Researcher: The site on this bacterial DUF4258 domain-containing protein mixes greasy side chains with acidic ones and strand backbone. How does a minibinder cover the nonpolar surface while satisfying the polar groups around it?

The target sequence is: MFQRRISMEDIRRVLETGEVIEEYPDDTPYPSRLILGWNGTKPLHVVIADNNEDKETIIITAYEPNQNEWESGFKRRKLE

The starting binder is: QETVDTMQDTIEINGKKYLVVVNRWPFMPPGVVSVEVKDSRGKIIIAAILDKNKNLGAAGFPPSKDMFPKLSDSEKEKLKELALQALKEFQ

Modeller: Every structure and outcome here is computed rather than measured. Each trial is compared with the working design, the best one so far.

Researcher: The first trial changes the binder's methionine 28 to leucine and proline 63 to glutamate. What happens?

Modeller: The pair is predicted to be deleterious. Met28, in a loop, grazes the target's Ile58 and Ile59, while leucine rests on Ile58 alone. Glu63, in the binder's helix, brings negative charge near the target's Glu69. Repulsion is plausible, but the two effects cannot be separated.

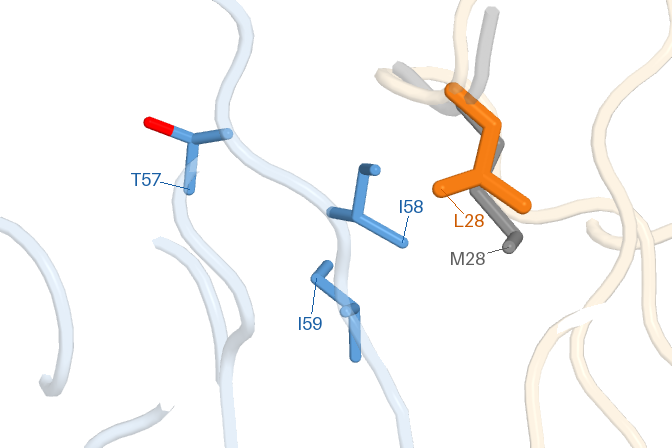
Methionine 28 to leucine beside target Thr57, Ile58 and Ile59, with the old side chain gray, the new one orange and target residues blue. Only one of the repeated predictions is pictured each time, with dashes for its possible hydrogen bonds; some don't hold up in repeat predictions, and the text doesn't count them.

Researcher: What about alanine 48 to glycine with alanine 59 to leucine?

Modeller: Together they give a predicted loss. Leu59, in a loop, keeps alanine's contact with the target's Ile60 and also reaches Asp27, a poor partner for hydrocarbon. Glycine may loosen its strand, and the binder's neighboring Ile49 loses the target's Ile58. Either replacement could be responsible.

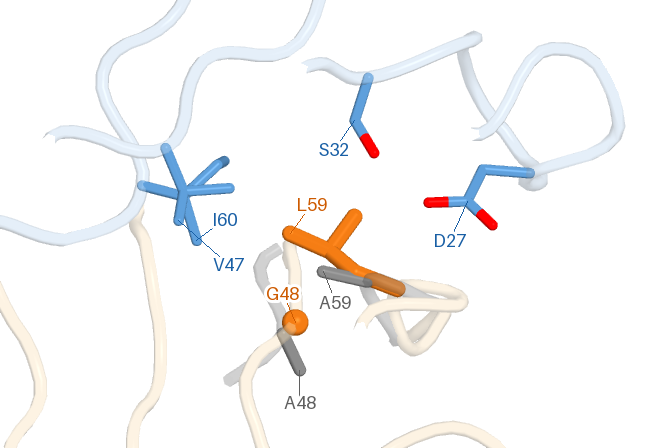
Alanine 48 to glycine and alanine 59 to leucine, with target Asp27, Ser32, Val47 and Ile60.

Researcher: And methionine 28 to arginine with aspartate 51 to phenylalanine?

Modeller: This is predicted to be strongly deleterious. The binder's Asp51, on a strand, normally lies against the target's Pro29 and Tyr30. The altered binder cannot be placed reliably, so there are no new contacts to explain the result.

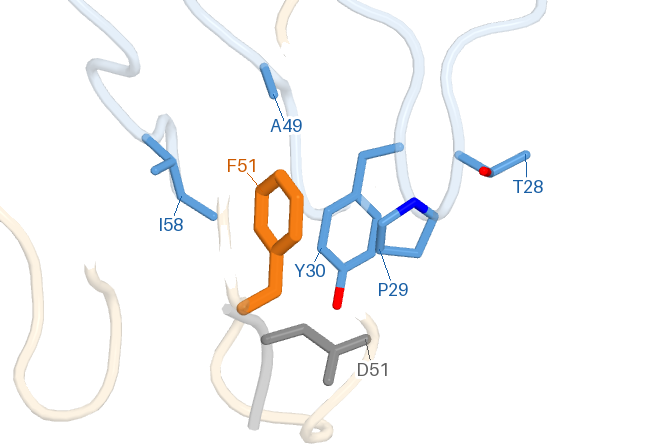
Aspartate 51 to phenylalanine, with target Thr28, Pro29, Tyr30, Ala49 and Ile58.

Researcher: How does methionine 28 to asparagine fare?

Modeller: It is predicted to be beneficial and enters the working design. Where methionine only brushes the target's Ile58 and Ile59, asparagine nestles against both and hydrogen bonds to the Ile59 backbone. A short amide probably suits this spot because even a greasy residue has a polar main chain.

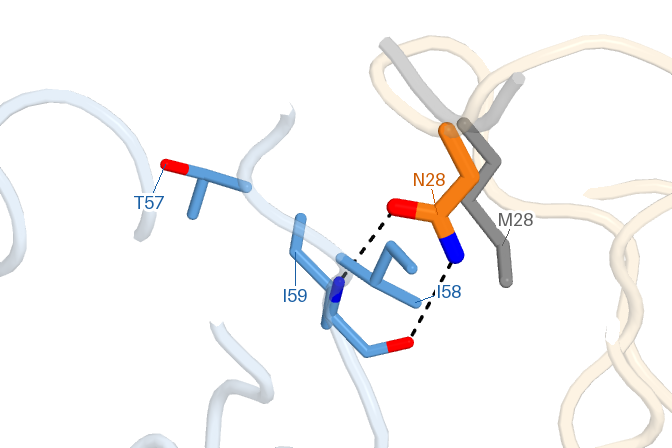
Methionine 28 to asparagine, with target Thr57, Ile58 and Ile59.

Researcher: Take phenylalanine 61 to proline.

Modeller: That is predicted to be neutral, so Phe61 stays. Either ring at this loop position meets the target's Tyr24 and Val47. The binder gains hydrogen bonds to the target's Thr28 and Ser32, and contact with its Ile60 passes from Ile49 to Trp25. These shifts may offset the smaller ring.

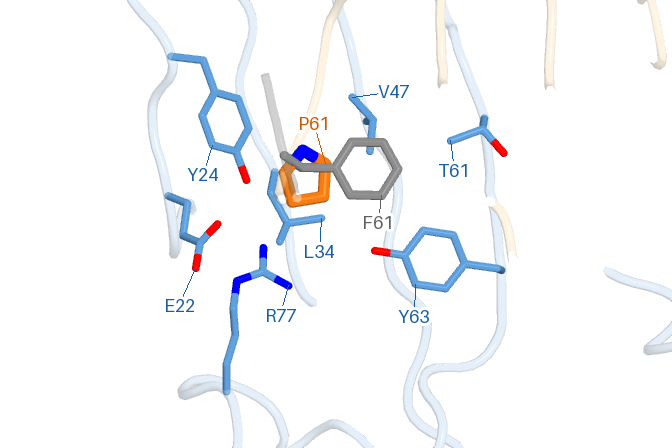
Phenylalanine 61 to proline, with target Glu22, Tyr24, Leu34, Val47, Thr61, Tyr63 and Arg77.

Researcher: What does asparagine 28 to glutamate do?

Modeller: It causes a large predicted loss. Glutamate still touches the target's Ile58 but gives up Ile59 and its backbone hydrogen bond. It is longer than asparagine, cannot donate a hydrogen bond when ionized, and probably pays for holding a charge against nonpolar surface.

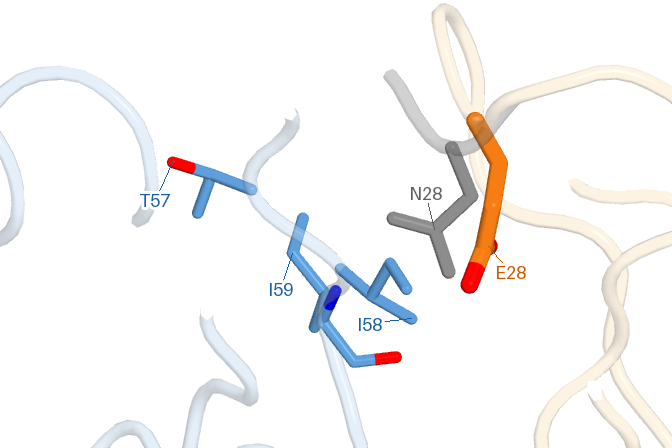
Asparagine 28 to glutamate, with target Thr57, Ile58 and Ile59.

Researcher: Suppose glutamate 36 goes to tyrosine.

Modeller: The replacement is predicted to be deleterious. Glu36, on a binder strand, hydrogen bonds to the target's Thr61. Tyrosine touches Thr61 and Ile60 but bonds to the Ile60 backbone instead. The binder's Ser34 gains a bond to the target's Ile59 backbone while losing its packing against Ile60. The original polar pairing seems worth more than these additions.

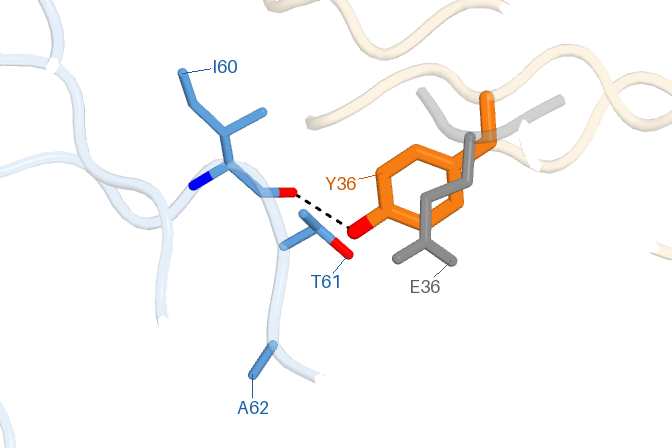
Glutamate 36 to tyrosine, with target Ile60, Thr61 and Ala62.

Researcher: And arginine 41 to glutamine?

Modeller: The prediction is neutral, and arginine remains. Neither side chain makes lasting contact with the target from this loop, which fits the indifference to losing a charge.

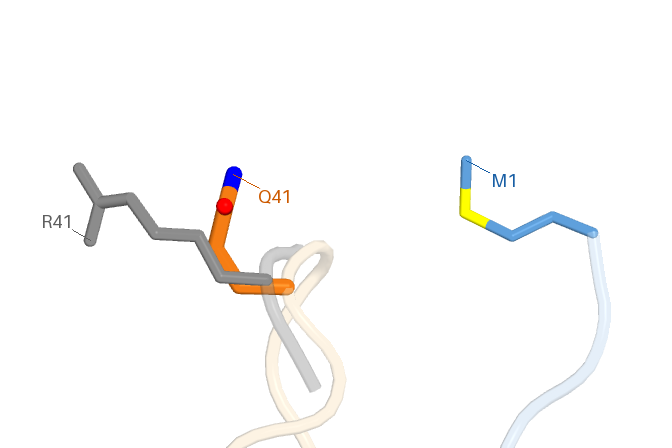
Arginine 41 to glutamine, with target Met1.

Researcher: What comes of glutamine 1 to methionine with serine 34 to glutamine?

Modeller: A large predicted loss. The binder's first residue stays clear of the target either way. Gln34 keeps serine's packing and backbone hydrogen bond at the target's Ile60 and adds a bond to the Ile59 backbone, while the binder's Phe27 picks up the target's Leu15. These contacts do not explain the loss; crowding by the longer strand residue is only a guess.

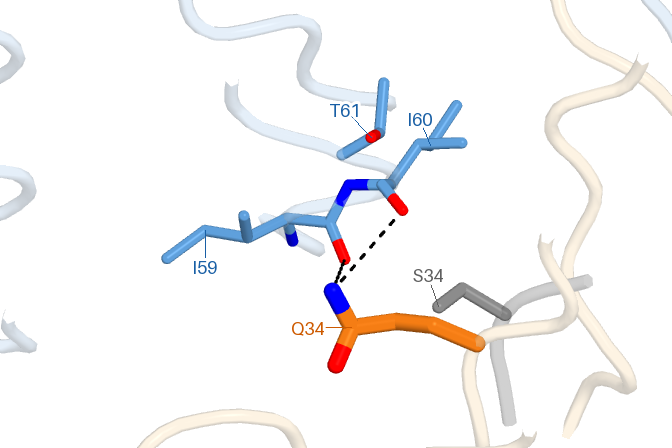
Serine 34 to glutamine, with target Ile59, Ile60 and Thr61.

Researcher: How about proline 29 to alanine?

Modeller: It is predicted to be neutral and is not kept. The binder's Pro29 sits against the target's Glu56 and Ile58, whereas alanine just skims Glu56. That packing apparently contributes little.

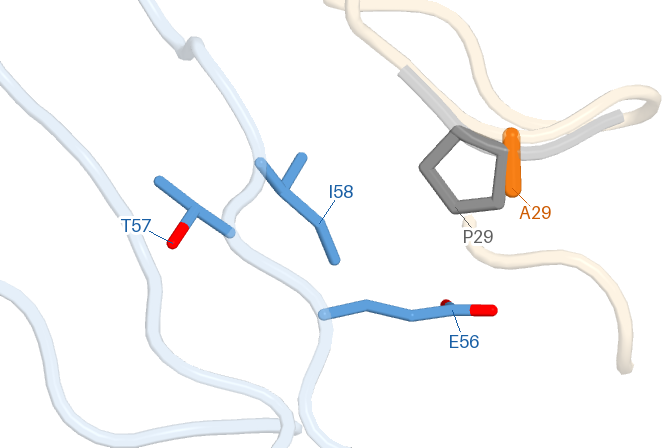
Proline 29 to alanine, with target Glu56, Thr57 and Ile58.

Researcher: What is the effect of glutamate 2 to valine?

Modeller: A predicted loss. The binder's Glu2 forms a salt bridge with the target's Arg12 in the starting design, but in the working design it only grazes Met8, as valine does. Farther away, the binder's Ala59 loses the target's Ile60. The local contacts offer no clear cause.

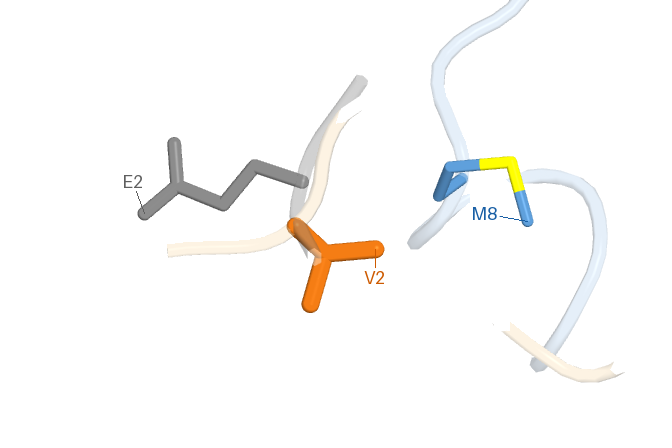
Glutamate 2 to valine, with target Met8.

Researcher: And alanine 48 to isoleucine?

Modeller: This brings a predicted gain and is carried forward. Both side chains scarcely reach the target's Ile60, so the effect looks indirect: beta-branched isoleucine favors strands and may steady this one. The binder's Ala58 gains a main-chain hydrogen bond with the target's Thr28, Phe61 reaches its Tyr63, and Pro62 its Tyr24. Some contacts with the target's Pro29, Tyr30 and Ile60 are lost in exchange.

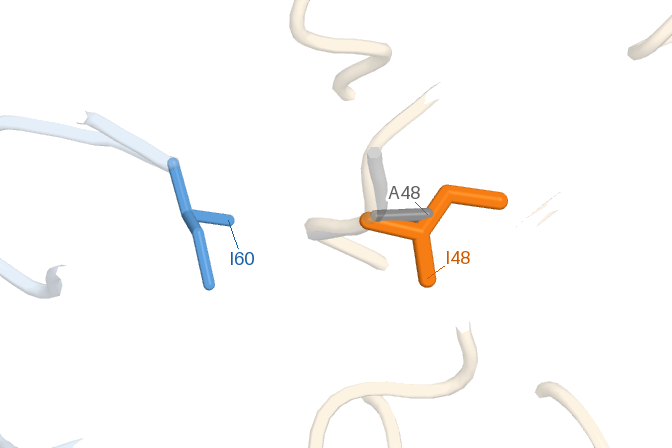
Alanine 48 to isoleucine, with target Ile60.

Researcher: How does glycine 60 to valine turn out?

Modeller: It is predicted to be deleterious. Valine keeps this loop's backbone hydrogen bond to the target's Asp27 and adds packing against Asp27 and Tyr24. The binder's Ile49 regains the target's Pro29, but Glu36 loses its packing with Thr61. The loop may need glycine's conformational freedom more than extra surface.

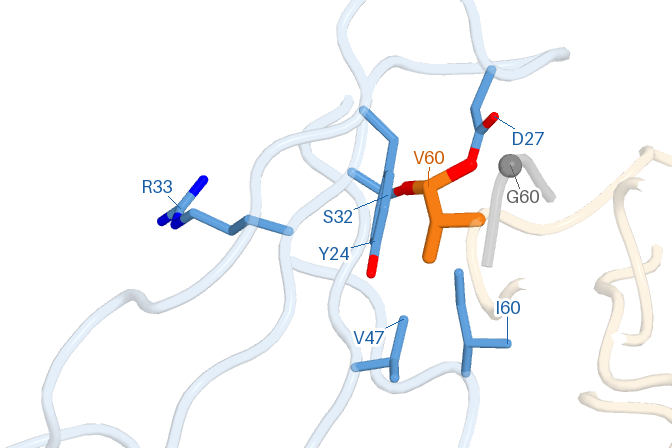
Glycine 60 to valine, with target Tyr24, Asp27, Ser32, Arg33, Val47 and Ile60.

Researcher: What about isoleucine 49 to valine?

Modeller: The predicted loss is large. From its strand, Ile49 spans the target's Tyr30, Ile58 and Ile60; valine, one carbon smaller, retains only a faint touch on Ile58. The binder's Ala59 regains Ile60, but Phe61 loses the target's Tyr63. This hydrophobic patch appears to require the longer reach.

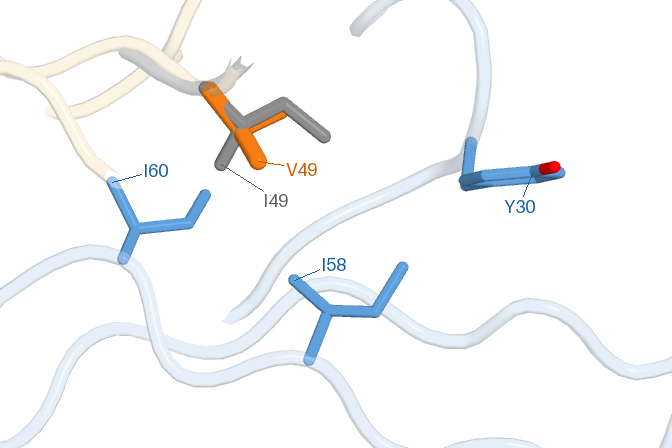
Isoleucine 49 to valine, with target Tyr30, Ile58 and Ile60.

Researcher: Consider asparagine 14 to aspartate with alanine 59 to lysine.

Modeller: The combination is predicted to be beneficial, and both join the working design. Loop position 14 has no persistent target contact in either form. Ala59 hardly meets the target's Asp27, whereas Lys59 hydrogen bonds to it through the binder's backbone. Positive charge may also suit that acidic neighborhood, but no salt bridge appears, and neither replacement can be credited alone.

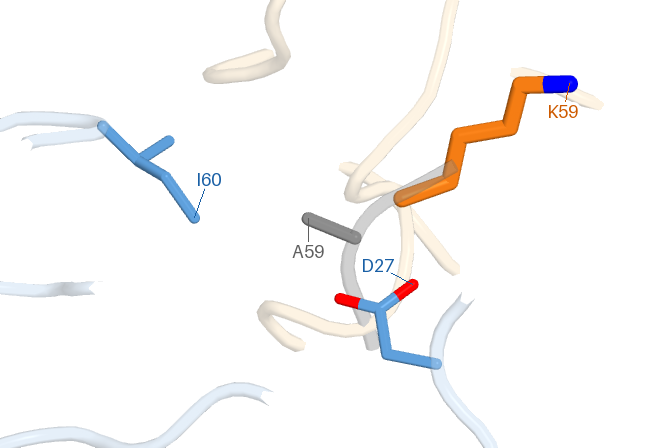
Alanine 59 to lysine, with target Asp27 and Ile60.

Researcher: And proline 29 to tyrosine with serine 34 to tryptophan?

Modeller: These are predicted to be severely deleterious. The binder's Pro29 lies against the target's Glu56 and Ile58, and Ser34 against Ile60. With both aromatics, no trustworthy complex emerges. Their bulk may not fit, though the blame cannot be divided.

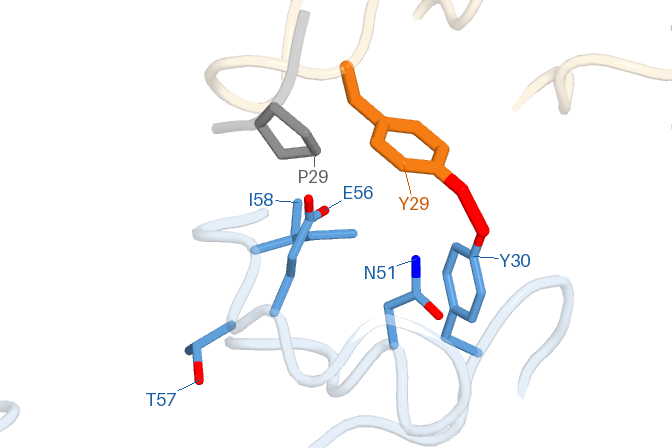
Proline 29 to tyrosine, with target Tyr30, Asn51, Glu56, Thr57 and Ile58.

Researcher: What follows from proline 26 to alanine with phenylalanine 61 to aspartate?

Modeller: A large predicted loss follows. Ala26 gives up proline's contact with the target's Met8. Asp61 keeps the target's Tyr24 but loses Val47 and Tyr63, although the binder's Ile49 picks up Tyr30. Charge probably suits this patch poorly, since nonpolar proline is tolerated there, but either replacement may contribute.

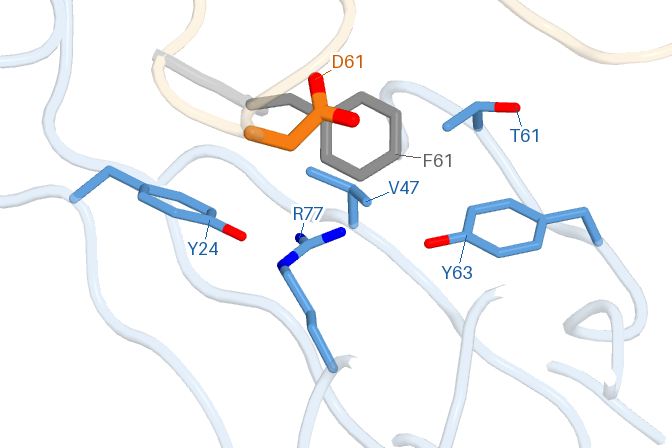
Phenylalanine 61 to aspartate, with target Tyr24, Val47, Thr61, Tyr63 and Arg77.

Researcher: Which design is best overall, and what does this target want?

Modeller: The best carries Asp14, Asn28, Ile48 and Lys59, a large predicted gain over the start, with a confidently modelled interface.

Its sequence is: QETVDTMQDTIEIDGKKYLVVVNRWPFNPPGVVSVEVKDSRGKIIIAIILDKNKNLGAKGFPPSKDMFPKLSDSEKEKLKELALQALKEFQ

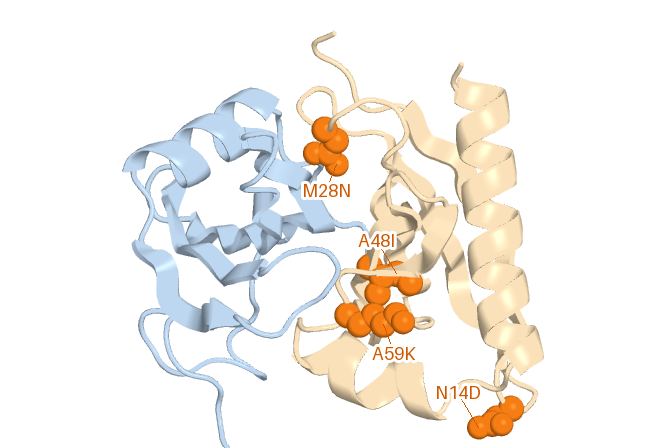
The whole final complex, with the target pale blue, the binder pale orange and side chains differing from the start as orange spheres.

Modeller: The predictions favor nonpolar cover joined to well-placed hydrogen bonds. At the target's Ile58 to Ile60 strand, the binder does best with a short, neutral amide at 28 and isoleucine at 49, with a second isoleucine at 48 probably helping indirectly. Glutamate suits position 36, opposite the target's Thr61.

The binder's Trp25, Pro26 and Phe27 together cover the target's Met8, Ile11 and Ile59, while a nonpolar ring at 61 meets its Tyr24 and Val47. The binder's Ala58, Lys59 and Gly60 offer backbone bonds to the target's Asp27 and Thr28. Its Lys43 and Lys52 form salt bridges, to Glu69 and to Asp54 and Glu56 respectively, though no trial tests them.

The predictions argue against glutamate at binder position 28, tyrosine at 36, and valine at 2, 49 or 60. Less certainly, because those replacements come in pairs, they discourage bulk at 29, 34 and 51 and acids at 61 and 63. Extra contacts alone do not guarantee a predicted gain.